# Improving an antibody Fv against a DUF302 protein

The target is a DUF302 domain-containing protein from Reichenbachiella.

Target sequence: MSTHRSVGQDPTIYVSPHNIDQTLSNVYVGIDRNSHKYINTLYYQADSTGIGEFVGSVYVVEFSMDHIEDLVSCEPTVAFDLPLKIMIWEEQGDVYLSYVNPFVFKRRYFIKGCDELLDQVNKAMIRIVNDAIRTN

Starting Fv, with VH and VL each numbered sequentially: VH: EVQLVQSGAEVKKPGESLKISCKGSGYDSNVAWIAWVRQMPGKGLEWMGMILFLFSITRYSPSFQGQVTISADKSITTAYLQWSSLKASDTAMYYCARGEGVLSLELGYWGQGTLVTVSS VL: DIVMTQTPLSSPVTLGQPASISCRSSQSLLYSNGDNYLSWLQQRPGQPPRLLIYKASNRFSGVPDRFSGSGAGTDFTLKISRVEAEDVGVYYCMQDLQLPLTFGGGTKVEIK

The two are predicted to dock like this:
């Protein structure tokens, strides 16, 4: 029996008004300015010969923030979702960003406590995304 | 230590193409921005655009969008500035500059400049 | 685009005396982390620019302590406490808060 993701929109999806180069550059600059540590970017490309409907490029930008190891002290299995990630992809000329809401980690890993840290992580993700999609 | 070495001065005629280079030295991760800056004779500084070797992510100043091409060859840590058809008004000194740190936009390191002269 | 305005256009100074250069931006350079993304560059005659000050007040590596930056928001100042002969050149402010990066028009410092 297959299971479907039945919880509302997760991950959260934002539409960028900018092209892919502008969006990526804004994310990278935002990581530096917030003193987060850039780790890596994974790249995936799906073309029209694939078995699914999506055609396009996907970038997964991995980074760390100060005190992220405190989440591991709350619940070690959360490390499956670390480092923190922002996903950027282009689909038919439109550009999207997404991240997993850190409070999803709480449910996923049965984390007890650490709500303030989860809120700080969420705010950090939102700040990077909002700056990246700002029109001015 | 970070050094940027640019290609030599060029004397060209209007309508000719040109590609100038900026070679970085050191074995860095290549997650630094390389910017191109124009200085017309007797004038100030103008940011033309920048490139990150990672995925060749390129950003242009609106004033230069469509006027030049910025590109890179990651394997030799070299950025390029290219014109398909030079104009006399392209006569200027062209600098490359590198961000101070990882993904930083603070232009901490500068090349020696490449003088481009375009005259009939 | 953020417009950067420098004053004065020319600053003749006597050797050993202070110089002060002002830069005003058309919008705040303050980022949410509390930093102001304003740099000062020096261009000596016949040389490329070099970074002096970043984030409004931080001296870059190798820059003498006679150079200092101050200010916040839209108003910034570069001071040279005792001008030396080697300080002759053109000084530019630059904002790196947003693209396109933009420069002030420059201030020429010269010995009178």

Every structure and binding effect described here is computed rather than measured.

## Candidate 1

Does VH p.Phe55Trp + VL p.Tyr31Leu give the target a stronger partner than the starting design, our template? No, a far weaker one is predicted, so the template stays.

In the template, VH Phe55 in CDR-H2 rests against target Thr41, Tyr43 and Tyr59. VL Tyr31 in CDR-L1 lies against target Arg33 and Asp131, hydrogen-bonding to the latter. Tryptophan is bulkier and leucine lacks a hydroxyl, but the candidate cannot be placed reliably, so either explanation is conjecture.

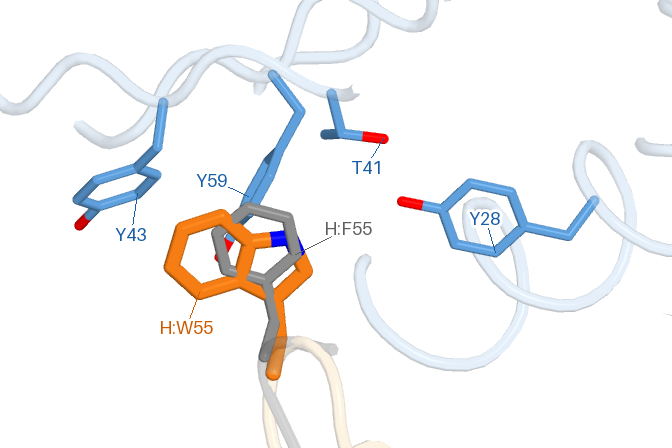
VH p.Phe55Trp, with the old side chain gray, the new one orange, and target Tyr28, Thr41, Tyr43 and Tyr59 blue. These views use one predicted model apiece and draw its polar contacts as dashes; only those that persist from model to model count as bonds in the text.

## Candidate 2

Would VL p.Tyr31Val + VL p.Tyr37Asn cost the binder grip? Yes, its predicted grip loosens, and neither change is kept.

Both CDR-L1 tyrosines lean on target Arg33. Their smaller replacements make no lasting contact, and the binder sits differently. Aromatic rings suit arginine's flat, charged end, so losing them plausibly matters, though their shares cannot be separated.

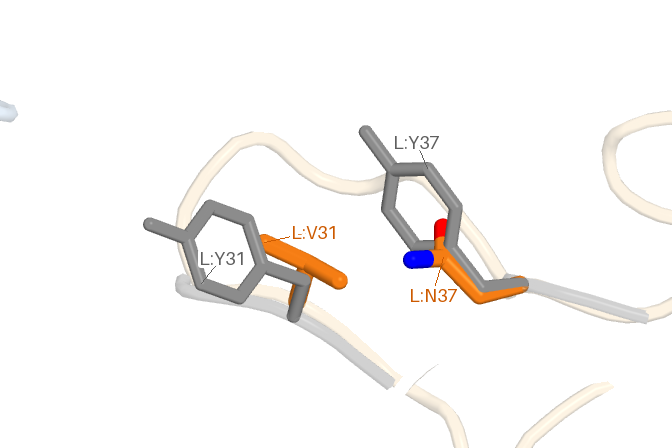
VL p.Tyr31Val + VL p.Tyr37Asn, with the old binder overlaid on the new pose.

## Candidate 3

Is VH p.Ile57Thr + VL p.Ser32Thr worth pursuing? No, it is predicted to bind worse, and the template stands.

VH Ile57 in CDR-H2 spans target helix residues Asp21, Leu24, Ser25 and Tyr28. The smaller, polar threonine keeps only Asp21 and Ser25. VL position 32 in CDR-L1 merely grazes the target either way, so lost hydrophobic contact at VH position 57 is the likelier cause.

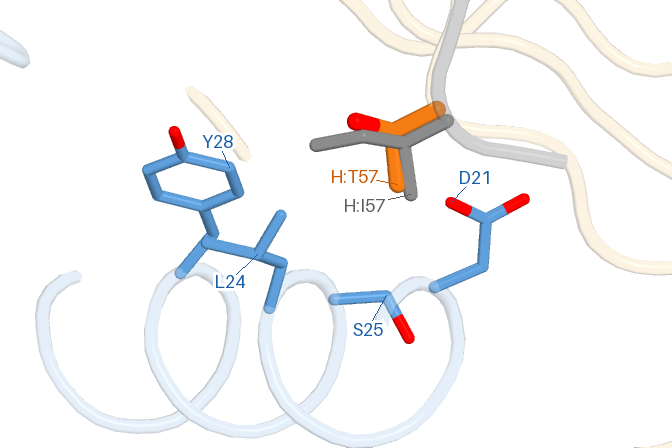
VH p.Ile57Thr beside target Asp21, Leu24, Ser25 and Tyr28.

## Candidate 4

Does VH p.Ser104Asn + VL p.Tyr31Asn make a stronger partner? No, the prediction is a much weaker one, and it is dropped.

In the template, VH Ser104 in CDR-H3 only brushes target Asp32, while VL Tyr31 engages target Arg33 and Asp131. The tyrosine has more to lose, but no trustworthy pose emerges to confirm that it is the cause.

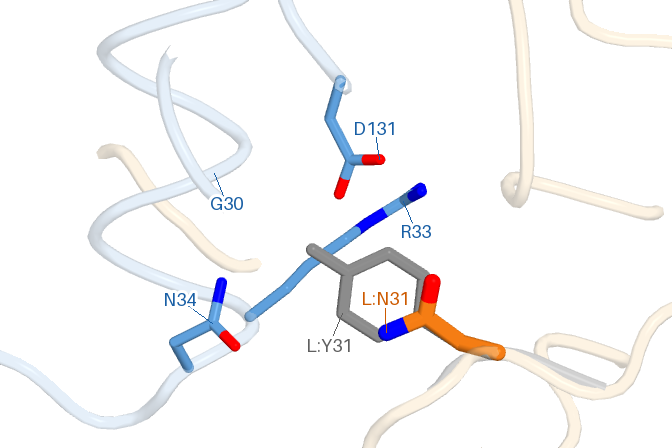
VL p.Tyr31Asn overlaid on the template's pose, with target Gly30, Arg33, Asn34 and Asp131.

## Candidate 5

If VH p.Leu103Phe were made, would it lose grip? No, its grip is expected to tighten, and it becomes the template.

This CDR-H3 position sits against target Tyr28 and Tyr38 before and after. A broad aromatic ring probably fits those tyrosines better than leucine does. VH Trp33 also gains contact with target Val29.

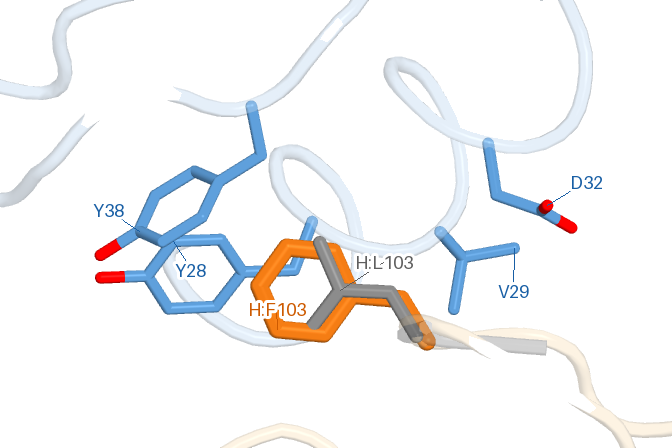
VH p.Leu103Phe among target Tyr28, Val29, Asp32 and Tyr38.

## Candidate 6

Is VH p.Arg59Ser + VL p.Tyr31Asn worth taking further? No, its computed binding is worse, so the template holds.

VH Arg59 in CDR-H2 lies along target Gln22 and Ser25, hydrogen-bonding to Ser25; serine offers only a hydrogen bond to Gln22. VL Asn31 skims the surface, losing the tyrosine's hydrogen bonds to target Asn34 and Asp131. Both replacements are polar but seem to lack reach.

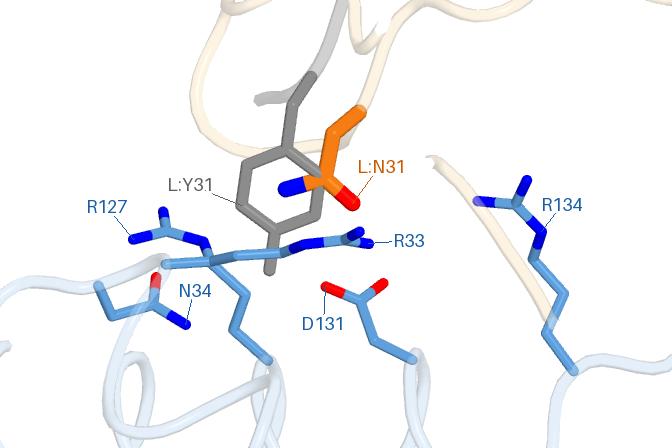
VL p.Tyr31Asn near target Arg33, Asn34, Arg127, Asp131 and Arg134.

## Candidate 7

Does VH p.Ile57Val give the target a stronger partner? No, a far weaker one is predicted, and isoleucine stays.

Valine, one carbon smaller, still meets target Asp21 and Leu24 but misses Tyr28. Neighbouring contacts shift too: despite some gains elsewhere, VH Val31, Trp33 and Arg59 lose their packing against target Tyr38, Val29 and Ser25, respectively. That spreading disturbance may explain the large cost.

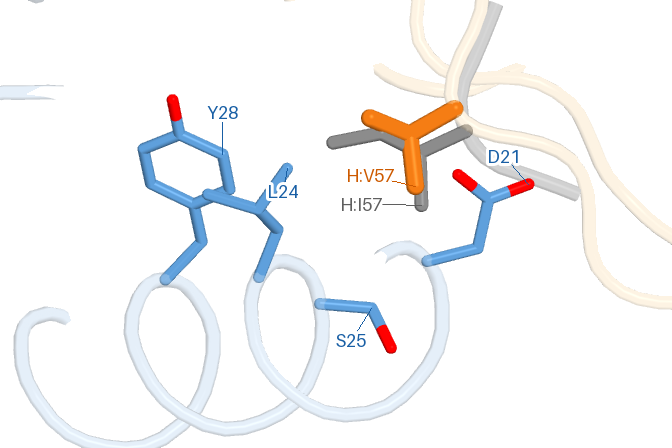
VH p.Ile57Val beside target Asp21, Leu24, Ser25 and Tyr28.

## Candidate 8

Would VH p.Phe103Leu + VL p.Tyr37Leu loosen the grip? Yes, the modelled grip slackens, and both changes are discarded.

VH Leu103 still meets target Tyr28 and Tyr38 and adds Asp32, while VL Leu37 retains target Arg33. Elsewhere, a backbone hydrogen bond from VH Thr58 to target Asp21 disappears as other contacts form. These shifts explain little, but undoing candidate 5 probably contributes.

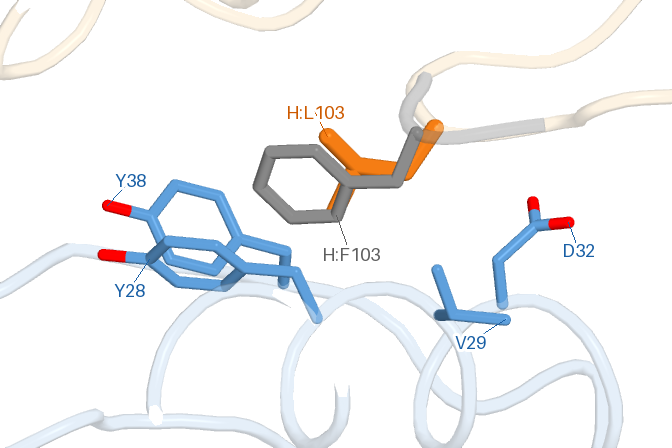
VH p.Phe103Leu among target Tyr28, Val29, Asp32 and Tyr38.

## Candidate 9

Is VH p.Ala32His + VH p.Phe55Asp worth pursuing? Yes, it is predicted to bind better, and both changes enter the template.

VH Asp55 trades the ring's contacts with target Thr41, Tyr43 and Tyr59 for a hydrogen bond to Tyr28, whose hydroxyl suits a carboxylate. VH Leu54 also reaches target Tyr38. VH position 32 in CDR-H1 has no persistent contact either way, but could help indirectly, so neither change earns sole credit.

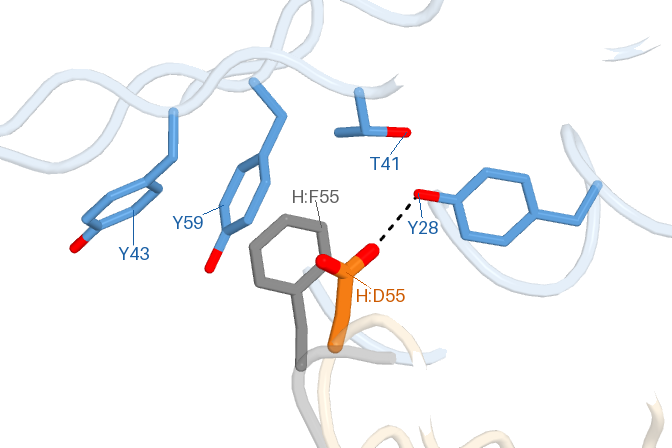
VH p.Phe55Asp with target Tyr28, Thr41, Tyr43 and Tyr59.

## Candidate 10

Does VH p.Glu100Arg + VL p.Tyr37Gln make a stronger partner? Yes, a stronger one is predicted, and it takes over as the template.

VH position 100 in CDR-H3 forms no stable contact before or after, and VL Gln37 only grazes target Arg33, where tyrosine rested. The benefit may be indirect: VH Arg59 and Ser104 gain hydrogen bonds to target Asn26 and Asp32, respectively, and VL Tyr31 settles against target Asn34.

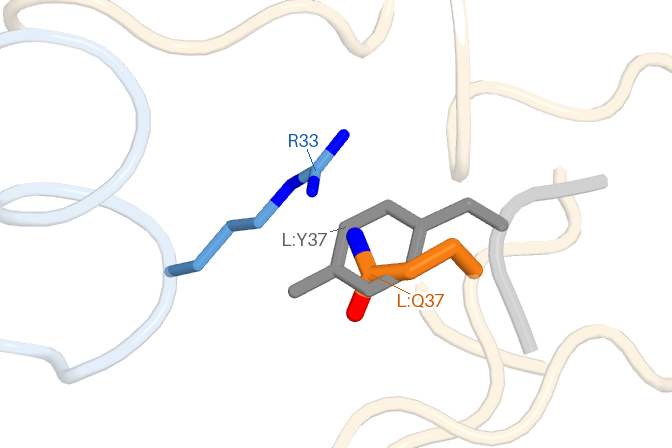
VL p.Tyr37Gln beside target Arg33.

## Candidate 11

If VH p.Trp33Thr + VL p.Lys55Gln were made, would it lose grip? Yes, its predicted grip loosens sharply, leaving the template unchanged.

VH Trp33 in CDR-H1 covers target Ser25 and Val29; the much smaller threonine holds neither, and VH Ile57 slips off target Tyr28. In CDR-L2, VL Gln55 gives up only a glancing touch on target Arg33, so the missing tryptophan is the likelier cause.

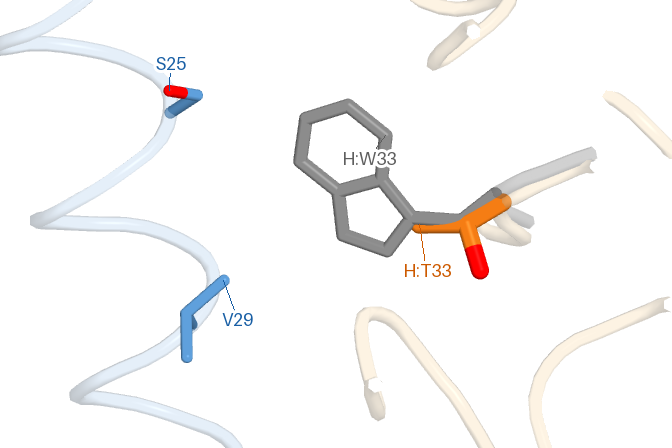
VH p.Trp33Thr beside target Ser25 and Val29.

## Candidate 12

Is VH p.Leu105Trp worth taking further? No, it is expected to bind worse, so leucine remains.

Either side chain at this CDR-H3 position meets target Val29. With tryptophan, however, VH Trp33 loses that same valine, and VH Arg59 loses its hydrogen bond to target Asn26. The extra bulk may displace useful neighbours.

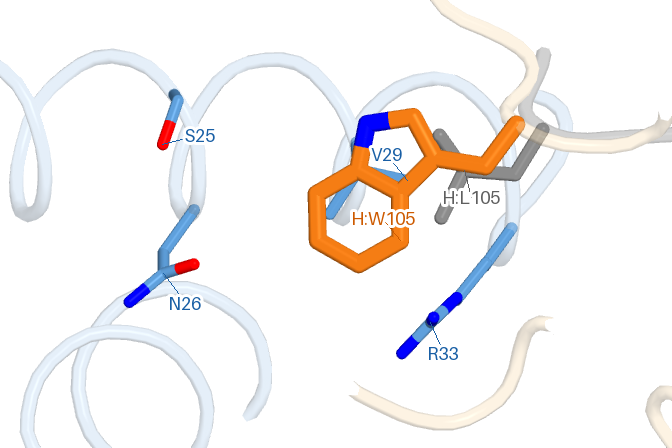
VH p.Leu105Trp with target Ser25, Asn26, Val29 and Arg33.

## Candidate 13

Does VH p.Asp55Arg + VL p.Ser32Lys give the target a stronger partner? No, a weaker one is computed, and the template stays.

VH Arg55 reaches target Tyr59 but forfeits the hydrogen bond to Tyr28. VL Lys32 loses the hydrogen bond that serine now makes to target Arg127, perhaps because like charges repel. Either loss could account for the decline.

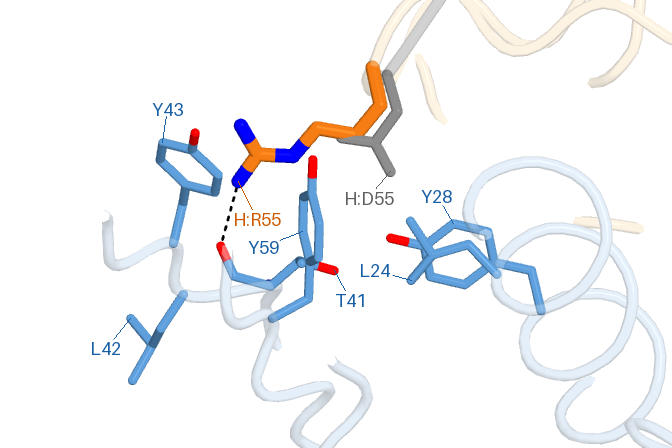
VH p.Asp55Arg with target Leu24, Tyr28, Thr41, Leu42, Tyr43 and Tyr59.

## Candidate 14

Would VH p.Ile57Lys cost the binder grip? Yes, its modelled grip loosens, and the change is not kept.

Lysine forms a salt bridge with target Asp21 but abandons Leu24 and Tyr28, while VH Asp55 loses its hydrogen bond to that tyrosine. The charge pair apparently cannot repay those losses.

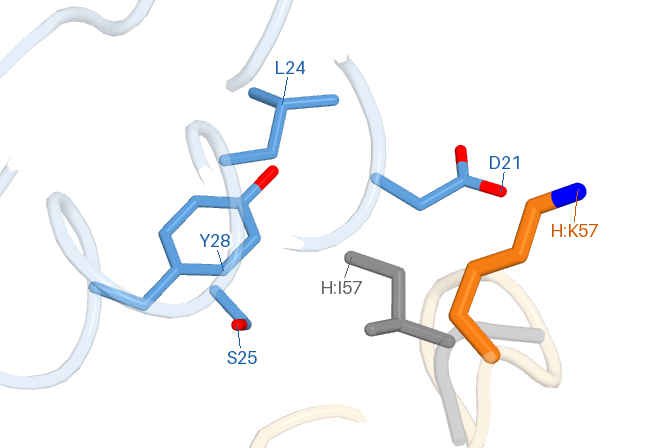
VH p.Ile57Lys beside target Asp21, Leu24, Ser25 and Tyr28.

## What this target wants

Candidate 10 is the best design, carrying VH p.Ala32His + VH p.Phe55Asp + VH p.Glu100Arg + VH p.Leu103Phe + VL p.Tyr37Gln. It is predicted to bind far better than the starting Fv, through a confidently modelled interface.

Final sequence: VH: EVQLVQSGAEVKKPGESLKISCKGSGYDSNVHWIAWVRQMPGKGLEWMGMILFLDSITRYSPSFQGQVTISADKSITTAYLQWSSLKASDTAMYYCARGRGVFSLELGYWGQGTLVTVSS VL: DIVMTQTPLSSPVTLGQPASISCRSSQSLLYSNGDNQLSWLQQRPGQPPRLLIYKASNRFSGVPDRFSGSGAGTDFTLKISRVEAEDVGVYYCMQDLQLPLTFGGGTKVEIK

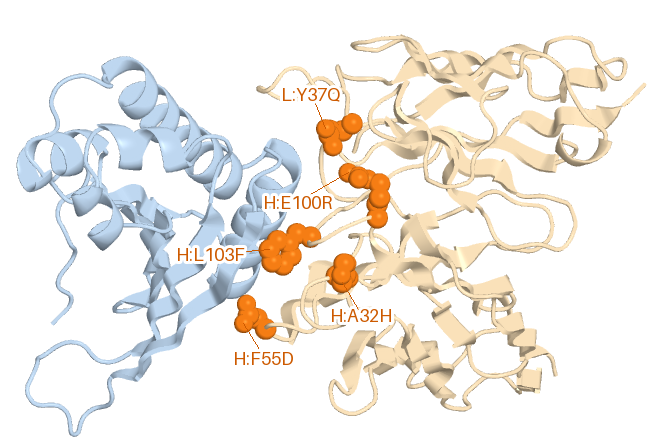
The final complex, with the target pale blue, the binder pale orange and the changed side chains as orange spheres.

The predictions favor surrounding target Tyr28 with VH side chains: leucines at 52 and 54, isoleucine at 57, and phenylalanine at 103, which also meets target Tyr38. A hydrogen-bonding aspartate at VH position 55 appears to suit this cluster, though it was never tested alone. Along the same helix, they favor broad VH Trp33 over target Ser25 and Val29, moderately sized VH Leu105 on that valine, and long, polar VH Arg59 bonding to target Ser25 and Asn26.

On VL, they favor Tyr31, whose ring and hydroxyl engage target Arg33, Asn34 and Asp131, and small, polar Ser32 beside target Arg127. The ring at VL position 37 appears dispensable, at least alongside VH Arg100.

The predictions argue most directly against shrinking or charging VH Ile57 and against tryptophan at VH position 105. Paired changes also warn against smaller residues at VH Trp33, VH Arg59 and VL Tyr31, and against positive charges at VH position 55 together with VL position 32.